Biochemist: The target is a PadR family transcriptional regulator from Eubacteriales: MENSSPLTEALFYILLAVRTPNHGYGIIQDINEMTGGRVVLGPGTLYGAINSMLTKGWISLYSEDKESRKKKEYLLTKIGREIFEQEVNRLNELVENAKKMAEEKEMRKC

The starting antibody Fv, numbered sequentially along each chain, is: VH: QVQLVQSGAEVKKPGASVKVSCKAFGYTFTSYLIHWVRQAPGQGLEWVGWINPDDGETNYAQKFQGRVTMTRDTSISTAYMELSRLRSDDTAVYYCARLPTRIIGLDIWGQGTMVTVSS VL: DIQMTQSPSSVSASVGDRVTIACRASESIIDDLNWYQQRPGKAPQLLIYAASSLQSGVPSRFSGSGSGTDFTLTINSLQPEDFATYYCQQVYMGPVTFGGGTKLEIK

Predicted starting complex, target first:
């Protein structure tokens, strides 16, 4: 596997929020709901992340309703889905190793 | 072995079009973006754009918008870049390169295709 | 567009020297910065991605550092095969842009 940097928490949740077509306001709301209010993205941070992910091909512009003039929607690409899934695998490895170390420390007595 | 193999050198007159091919070997073609980067003689690197071979989506540098078209044929694992209304300052080596999933850098490059535009 | 400024434009150094090459972005690109090596007559090759991550197969004498706007490529113990031109590239904001290049000449 290629060596790669972890996703930031913001990028992770944005990718999760665009597994189906979603617009900027909806992304902010979905992340807030999913995290119980812990992760709150400002619009500047969100659109900076969106522009970066568009540049990398992780998300794509799904549709733009020019008749309403209001909302670009974004959707995870196949490449973005693979990146998201690789991050989930990395996080699972971290959690499993932490569990093993806790069990080892508990079993080591004096 | 993973590689990208490009079509041969081309000589064109101003106003013509050129179509450069980039054939992928040794990996799943539809899983990686293909970027196109050019380099005029003695000059630095200039990004032209990319294509997502899975769905055909493209992203072009504004400088080339309206003159460049990137396509692909997934049945033969080949990407194409066509540049129209050629001018002498389009003379350059044109490279294709792939982007891996988690590395934000271009890890495999084609050998380059020299396109010369002269009257 | 984000401009990438490399300095110096060229440098001469001896085998065994430590060489540093700077790359400055016109606005913050966080760590979305790559470094490439291009030997004469060859396609570029990826050295460093995400500012500091070493690409597979690249010798450990290469390292990258920096974040935000100021980045550095360092070559420790310069070797004859390191004669090349080096480019930085930002991938933070479209359009993707490269630095102007730094030509490394070995004395």
């Amino acid at each position: 596997m290629e060596n790669s940097s972890p996703l930031t928490e913001a990028l992770f949740y944005i990718l999760l929020a665009v597994r189906t077509p979603n617009h900027g306001y909806g992304i902010i709301q979905d992340i807030n709901e999913m995290t119980g209010g812990r992760v709150v993205l400002g619009p500047g941070t969100l659109y900076g992340a969106i522009n970066s992910m568009l540049t990398k091909g992780w998300i794509s512009l799904y549709s733009e309703d020019k008749e309403s003039r209001k909302k670009k929607e974004y959707l995870l690409t196949k490449i973005g889905r693979e990146i998201f899934e690789q991050e989930v695998n990395r996080l699972n490895e971290l959690v499993e190793n932490a569990k093993k170390m806790a069990e080892e420390k508990e079993m080591r007595k004096c | 072995q993973v590689q990208l193999v490009q079509s041969g050198a081309e000589v064109k007159k101003p106003g013509a079009s050129v179509k450069v091919s980039c054939k992928a070997f040794g990996y799943t073609f539809t899983s990686y973006l293909i970027h196109w980067v050019r380099q005029a003689p003695g000059q630095g690197l200039e990004w032209v754009g990319w294509i997502n071979p899975d769905d055909g989506e493209t992203n072009y540098a504004q400088k080339f918008q309206g003159r460049v078209t990137m396509t692909r044929d997934t049945s033969i694992s080949t990407a194409y870049m066509e540049l129209s209304r050629l001018r002498s300052d389009d003379t350059a080596v044109y490279y294709c390169a792939r982007l891996p999933t988690r590395i934000i850098g271009l890890d495999i490059w084609g050998q380059g295709t020299m396109v010369t535009v002269s009257s | 567009d984000i401009q990438m400024t490399q300095s110096p434009s060229s440098v001469s150094a001896s085998v065994g020297d430590r060489v540093t090459i700077a790359c400055r972005a016109s606005e913050s690109i966080i760590d979305d910065l790559n470094w490439y090596q291009q030997r004469p007559g060859k396609a570029p090759q990826l050295l460093i991605y995400a500012a500091s991550s070493l690409q597979s197969g690249v010798p450990s004498r290469f390292s990258g550092s920096g974040s935000g706007t100021d980045f550095t490529l360092t070559i420790n113990s310069l070797q004859p095969e390191d004669f090349a031109t080096y480019y930085c590239q930002q991938v933070y904001m479209g359009p993707v842009t490269f630095g102007g290049g730094t030509k490394l000449e070995i004395k």

All structures and binding outcomes here are computed, not measured.

Is binding up, down or flat after light V91I?

Structural biologist: Flat, by prediction. Light Val91 in CDR-L3 hydrogen bonds to target Lys56 through its backbone, which isoleucine does equally well. Some contacts appear in CDR-H3 without a net benefit, so the starting design remains our reference.

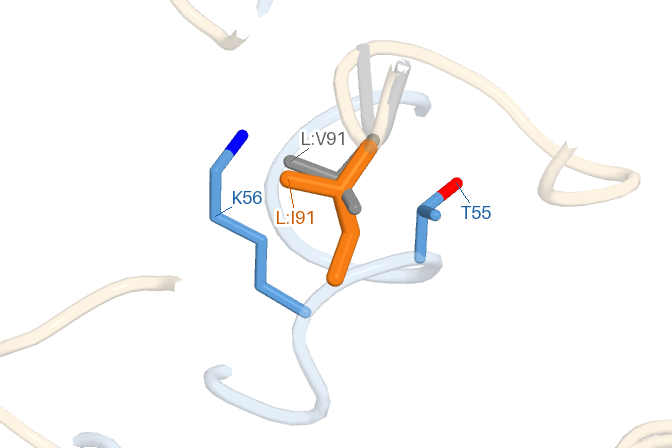
Light V91I beside target Thr55 and Lys56, with the old side chain gray, the new one orange and the target's residues blue. The close-ups each come from a single predicted structure, whose polar contacts are dashed; the discussion ignores those that don't recur across predictions.

Biochemist: Can you tell me whether heavy I103E damages the interface?

Structural biologist: Binding is expected to hold. Heavy Ile103 in CDR-H3 only grazes target Asn3, and glutamate finds no lasting partner, so little seems lost or gained. The reference stays.

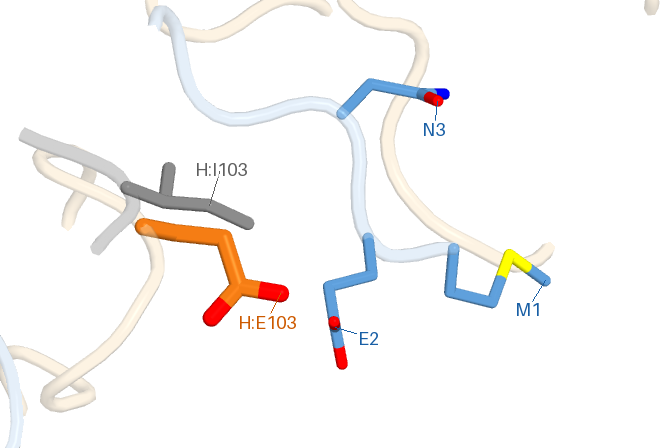
Heavy I103E with target Met1, Glu2 and Asn3.

Biochemist: Is heavy I103N a neutral change?

Structural biologist: Yes, it is predicted to be neutral. Asparagine brushes target Glu2 instead of Asn3. Elsewhere, heavy Arg102 gains contact with target Glu2, while light Val91 loses its bond to target Lys56. Isoleucine is retained.

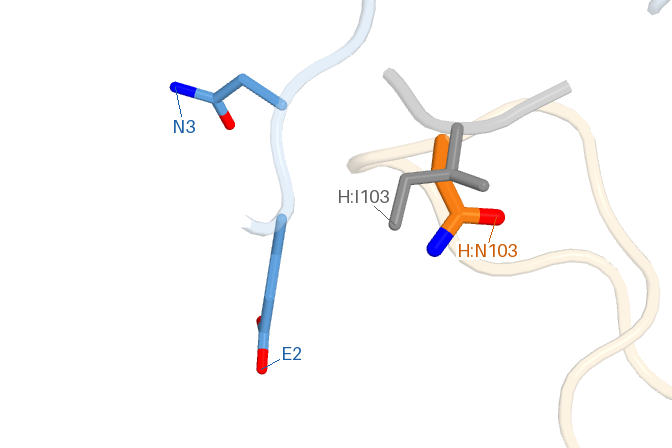
Heavy I103N with target Glu2 and Asn3.

Biochemist: I'm worried heavy Y32F might wreck binding. Should I be?

Structural biologist: Binding is predicted to worsen, so the change is dropped. Heavy Tyr32 in CDR-H1 makes only marginal contact with target Ile79, and the phenylalanine design cannot be placed reliably. Losing the polar hydroxyl may matter, but the contacts don't show how.

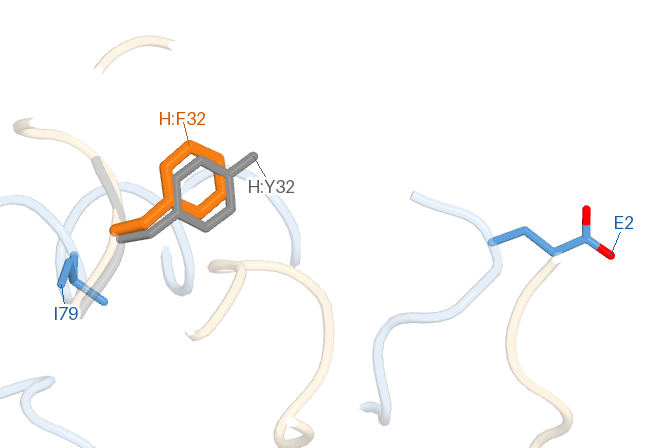
Heavy Y32F with target Glu2 and Ile79.

Biochemist: Up, down or flat with light G94D?

Structural biologist: Down, in the prediction. The backbone of light Gly94 in CDR-L3 hydrogen bonds to target Thr55, whereas aspartate leaves the binding mode uncertain. A charge may be hard to accommodate so close to that target helix. The reference is unchanged.

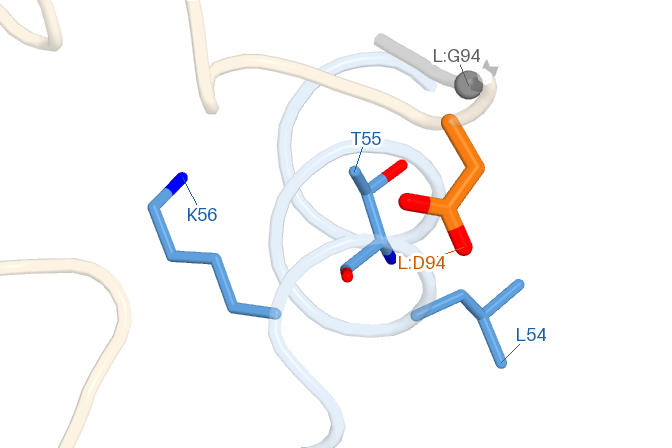
Light G94D laid onto the earlier design's pose, with target Leu54, Thr55 and Lys56.

Biochemist: Does light G94L harm the interface?

Structural biologist: No, predicted binding improves greatly, and this design becomes the reference. Leucine keeps the backbone bond to target Thr55 and also packs against that residue, plausibly covering surface that glycine cannot reach. Heavy Ser31 gains a hydrogen bond to target Glu82, and heavy Leu33 settles against target Lys56 and Gly57. That apparently outweighs the packing lost between heavy Glu57 and target Ser60, and between heavy Thr101 and target Glu82.

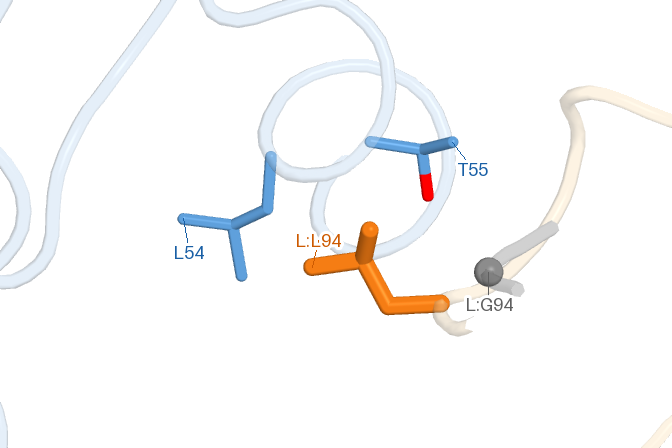
Light G94L with target Leu54 and Thr55.

Biochemist: Is heavy L33Y neutral as far as binding goes?

Structural biologist: No, it is predicted to be severely detrimental. Heavy Leu33 in CDR-H1 nestles against target Lys56, Gly57 and Ile79. With tyrosine, no dependable arrangement emerges, perhaps because the ring is too large for that space. Leucine stays.

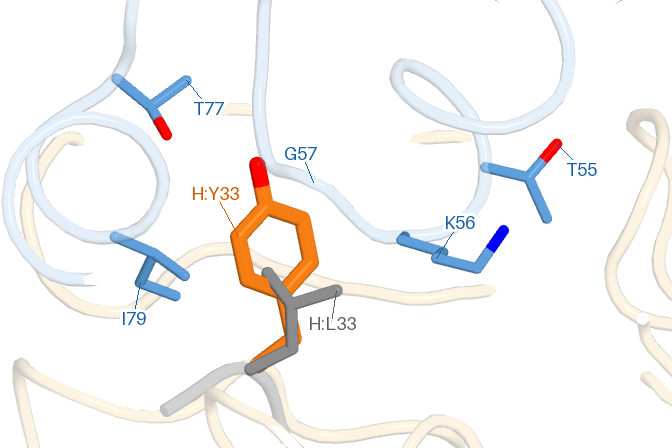
Heavy L33Y with target Lys56, Gly57 and Ile79.

Biochemist: Should I worry about heavy I103L?

Structural biologist: Yes, computed binding is far worse, so it is set aside. Isoleucine's faint touch on target Asn3 gives way to no stable contact. So small a loss doesn't explain so large a drop.

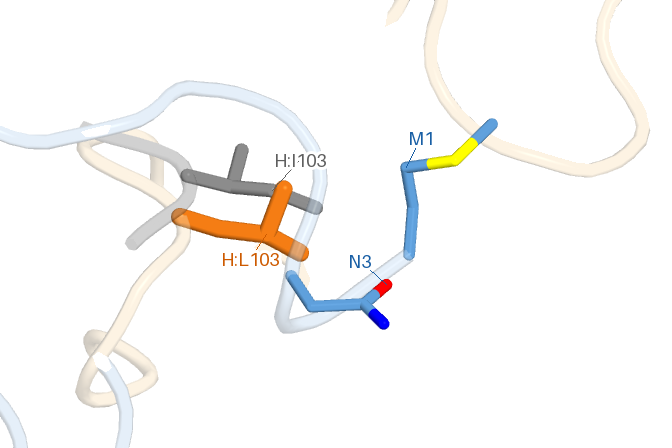
Heavy I103L with target Met1 and Asn3.

Biochemist: Which way does binding go after light V91P?

Structural biologist: Sharply down, as modelled. Valine bonds to target Lys56 through its backbone, and the proline design has no trustworthy placement. Proline restricts backbone geometry and may distort CDR-L3, so valine is kept.

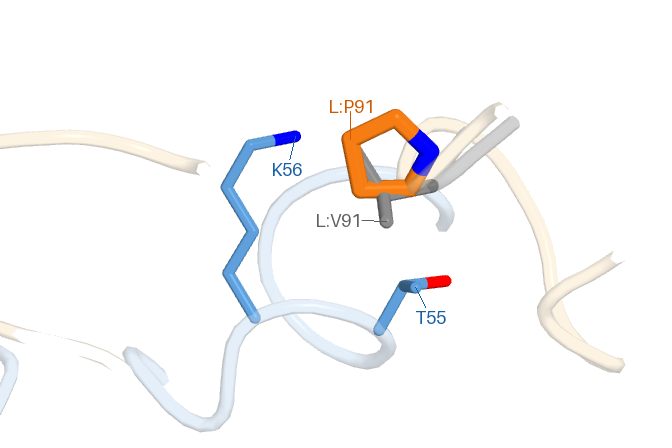
Light V91P with target Thr55 and Lys56.

Biochemist: Do heavy E57D, T101A and I103L, together with light M93P, damage the interface?

Structural biologist: Yes, binding is expected to suffer badly, and none is adopted. In the reference, heavy Glu57 in CDR-H2 skims target Ser60, heavy Thr101 rests on target Ile83, and heavy Ile103 grazes target Asn3. The backbone of light Met93 bonds to target Thr55. The new complex is too uncertain to read. Heavy I103L is very unfavorable alone, but the others' contributions can't be separated.

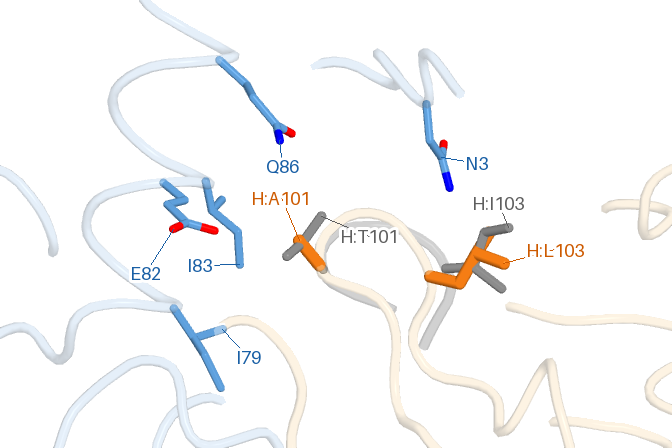
Heavy T101A and I103L laid onto the earlier design's pose, with target Asn3, Glu82 and Ile83.

Biochemist: Would light Y49T be neutral?

Structural biologist: No, predicted binding falls steeply. This framework tyrosine only just reaches target Asn3, and threonine makes no persistent contact. Heavy Leu33 also loses target Lys56 and Gly57, and heavy Thr101 loses target Ile83, suggesting that the ring helps position the wider interface. Tyrosine stays.

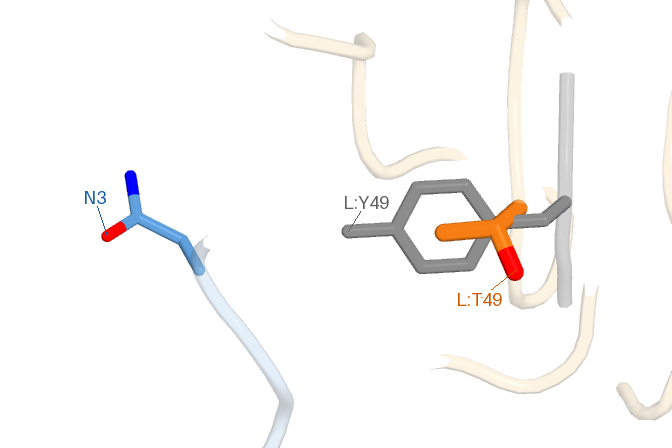
Light Y49T with target Asn3.

Biochemist: Could light L94P wreck binding?

Structural biologist: Yes, binding is predicted to be much worse. Leucine offers target Thr55 both packing and a backbone hydrogen bond, while proline leaves the docking unresolved. Its ring probably lacks leucine's reach and may bend the loop unfavorably. The reference keeps leucine.

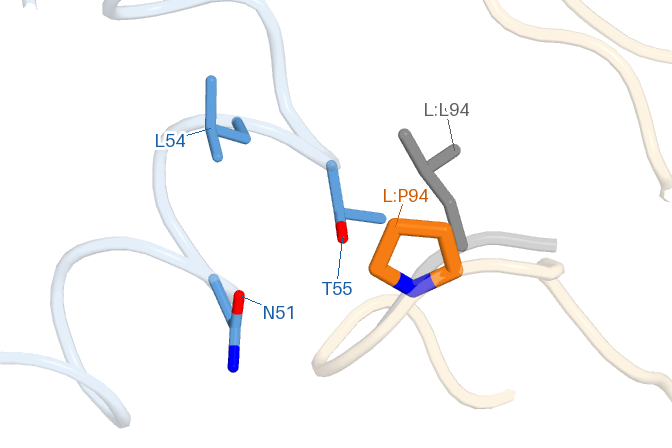
Light L94P with target Asn51, Leu54 and Thr55.

Biochemist: And heavy L99I: up, down or flat?

Structural biologist: Down, by prediction, so it isn't kept. Heavy Leu99 in CDR-H3 lies against target Lys56, and isoleucine loses that contact. Branching nearer the backbone may stop it from meeting the lysine's hydrocarbon stem.

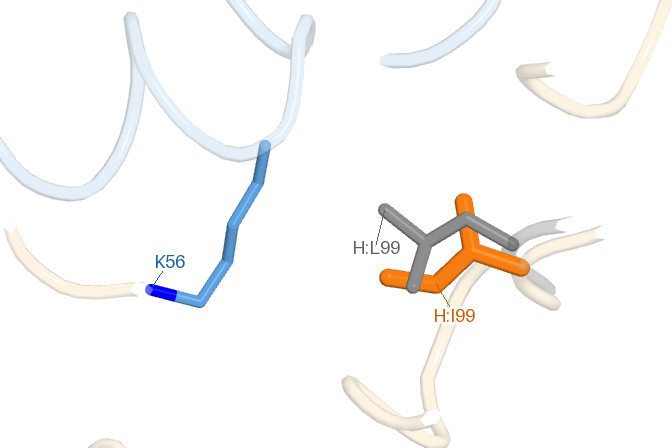
Heavy L99I with target Lys56.

Biochemist: Can you tell whether heavy T101S hurts the interface?

Structural biologist: Yes, modelled binding suffers, and the reference stands. Both threonine and serine at this CDR-H3 position pack against target Ile83, so the contacts leave the decline unexplained.

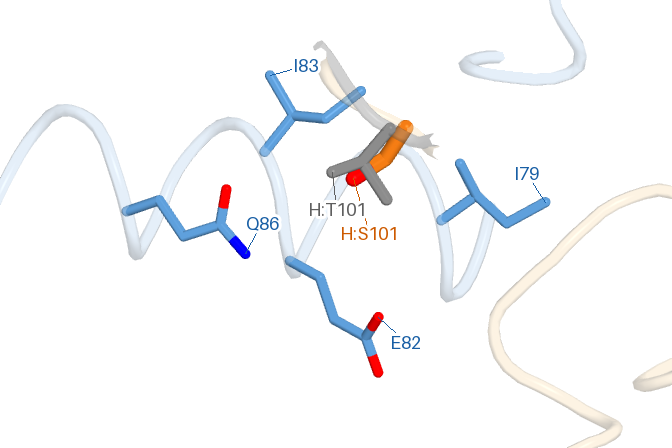
Heavy T101S with target Ile79, Glu82, Ile83 and Gln86.

Biochemist: Is heavy Y32N a neutral change?

Structural biologist: No, it is predicted to be beneficial, and it gives the new reference. Asparagine, like tyrosine, scarcely meets target Ile79, but light Tyr49 gains a hydrogen bond to the backbone of target Asn3. Given the phenylalanine result, polarity may suit this position better than a purely hydrophobic ring.

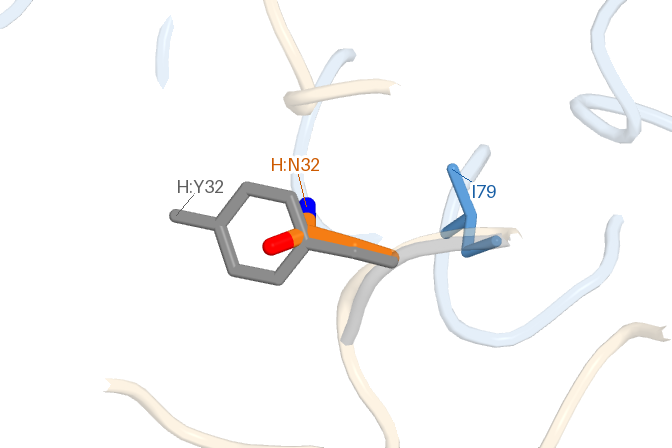
Heavy Y32N with target Ile79.

Biochemist: I'm uneasy about heavy I103K. Should I be?

Structural biologist: Yes, binding is predicted to weaken. Isoleucine lightly touches target Glu2 and Asn3, whereas lysine packs against Glu2 and forms a salt bridge with it. That pairing may not repay the cost of stripping water from the charges. The reference stays as it is.

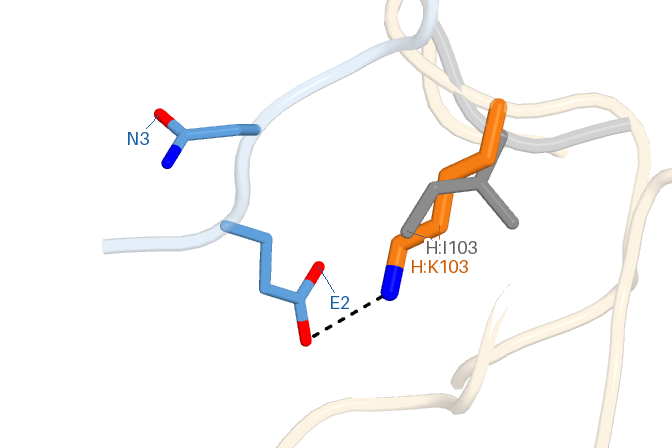
Heavy I103K with target Glu2 and Asn3.

Biochemist: Does binding rise, fall or stay flat with heavy T101A alone?

Structural biologist: It stays about flat in the prediction, leaving the reference in place. Alanine still packs against target Ile83, so threonine's hydroxyl seems dispensable. Heavy Arg102 loses a salt bridge to target Glu87, and light Tyr49 its bond to target Asn3, at no evident net cost.

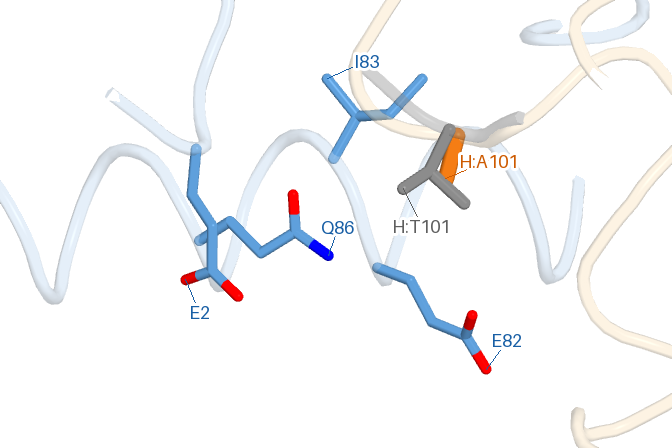
Heavy T101A with target Glu2, Glu82, Ile83 and Gln86.

Biochemist: Does combining heavy P100N, T101A, I103K and I104T damage the interface?

Structural biologist: No, it is expected to benefit binding, and this design becomes the reference. Within CDR-H3, Asn100, like the proline, has no lasting target contact. Heavy Ala101 keeps the packing against target Ile83 and adds a backbone hydrogen bond to target Trp58. Heavy Lys103 rests on target Asn3, which isoleucine only brushes, and heavy Thr104 takes isoleucine's place against target Lys56.

Heavy Arg102 gains a bond to the backbone of target Pro6 while losing target Ser4 and Glu87. Heavy Thr30 adds packing against target Lys78, and light Tyr49 loses its bond to target Asn3. Removing proline might let the loop settle differently, but no single change can take the credit.

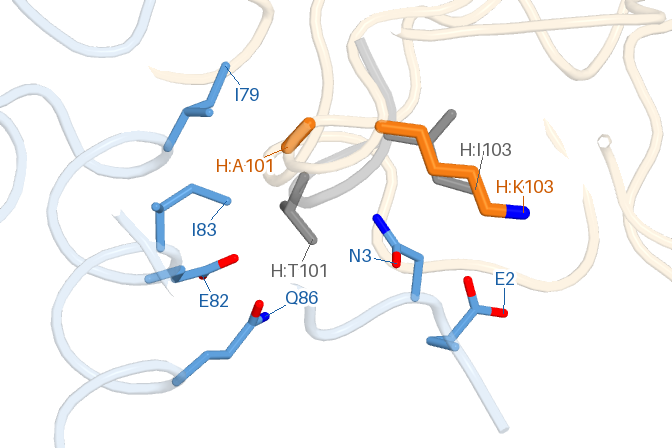
Heavy T101A and I103K with target Glu2, Asn3, Glu82 and Ile83.

Biochemist: Which design is best overall?

Structural biologist: The one carrying light G94L and heavy Y32N, P100N, T101A, I103K and I104T. Its interface is confidently modelled, and its predicted binding is far better than the start's. Its sequence is: VH: QVQLVQSGAEVKKPGASVKVSCKAFGYTFTSNLIHWVRQAPGQGLEWVGWINPDDGETNYAQKFQGRVTMTRDTSISTAYMELSRLRSDDTAVYYCARLNARKTGLDIWGQGTMVTVSS VL: DIQMTQSPSSVSASVGDRVTIACRASESIIDDLNWYQQRPGKAPQLLIYAASSLQSGVPSRFSGSGSGTDFTLTINSLQPEDFATYYCQQVYMLPVTFGGGTKLEIK

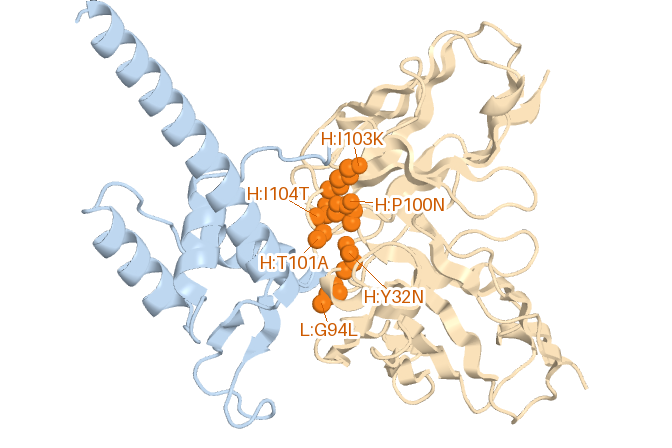
The whole final complex, with the target pale blue, the binder pale orange and side chains that differ from the start as orange spheres.

Biochemist: So what does this target want from a binder?

Structural biologist: The predictions favor a close fit around target Thr55 and Lys56. The backbones of light Tyr92, Met93 and Leu94 bond to that threonine, with leucine preferred at light 94 and either valine or isoleucine tolerated at light 91. The lysine pairs with acidic light Asp32 and is flanked by heavy Leu33, Leu99 and Thr104, while heavy Trp50 covers target Gly57.

Beyond that, small polar heavy Thr30 and Ser31 bond to target Lys78 and Glu82, respectively. Alanine or threonine at heavy 101 meets target Ile83, and the long heavy Arg102 reaches target Ser5, Pro6, Leu7 and Trp58. Asparagine is favored at heavy 32, and tyrosine at light 49.

The predictions disfavor proline at light 91 or 94, aspartate at light 94, and, in the heavy chain, phenylalanine at 32, tyrosine at 33, isoleucine at 99, serine at 101 and leucine at 103. Lysine at heavy 103 is unfavorable alone despite its salt bridge, and fares well only alongside the other CDR-H3 changes.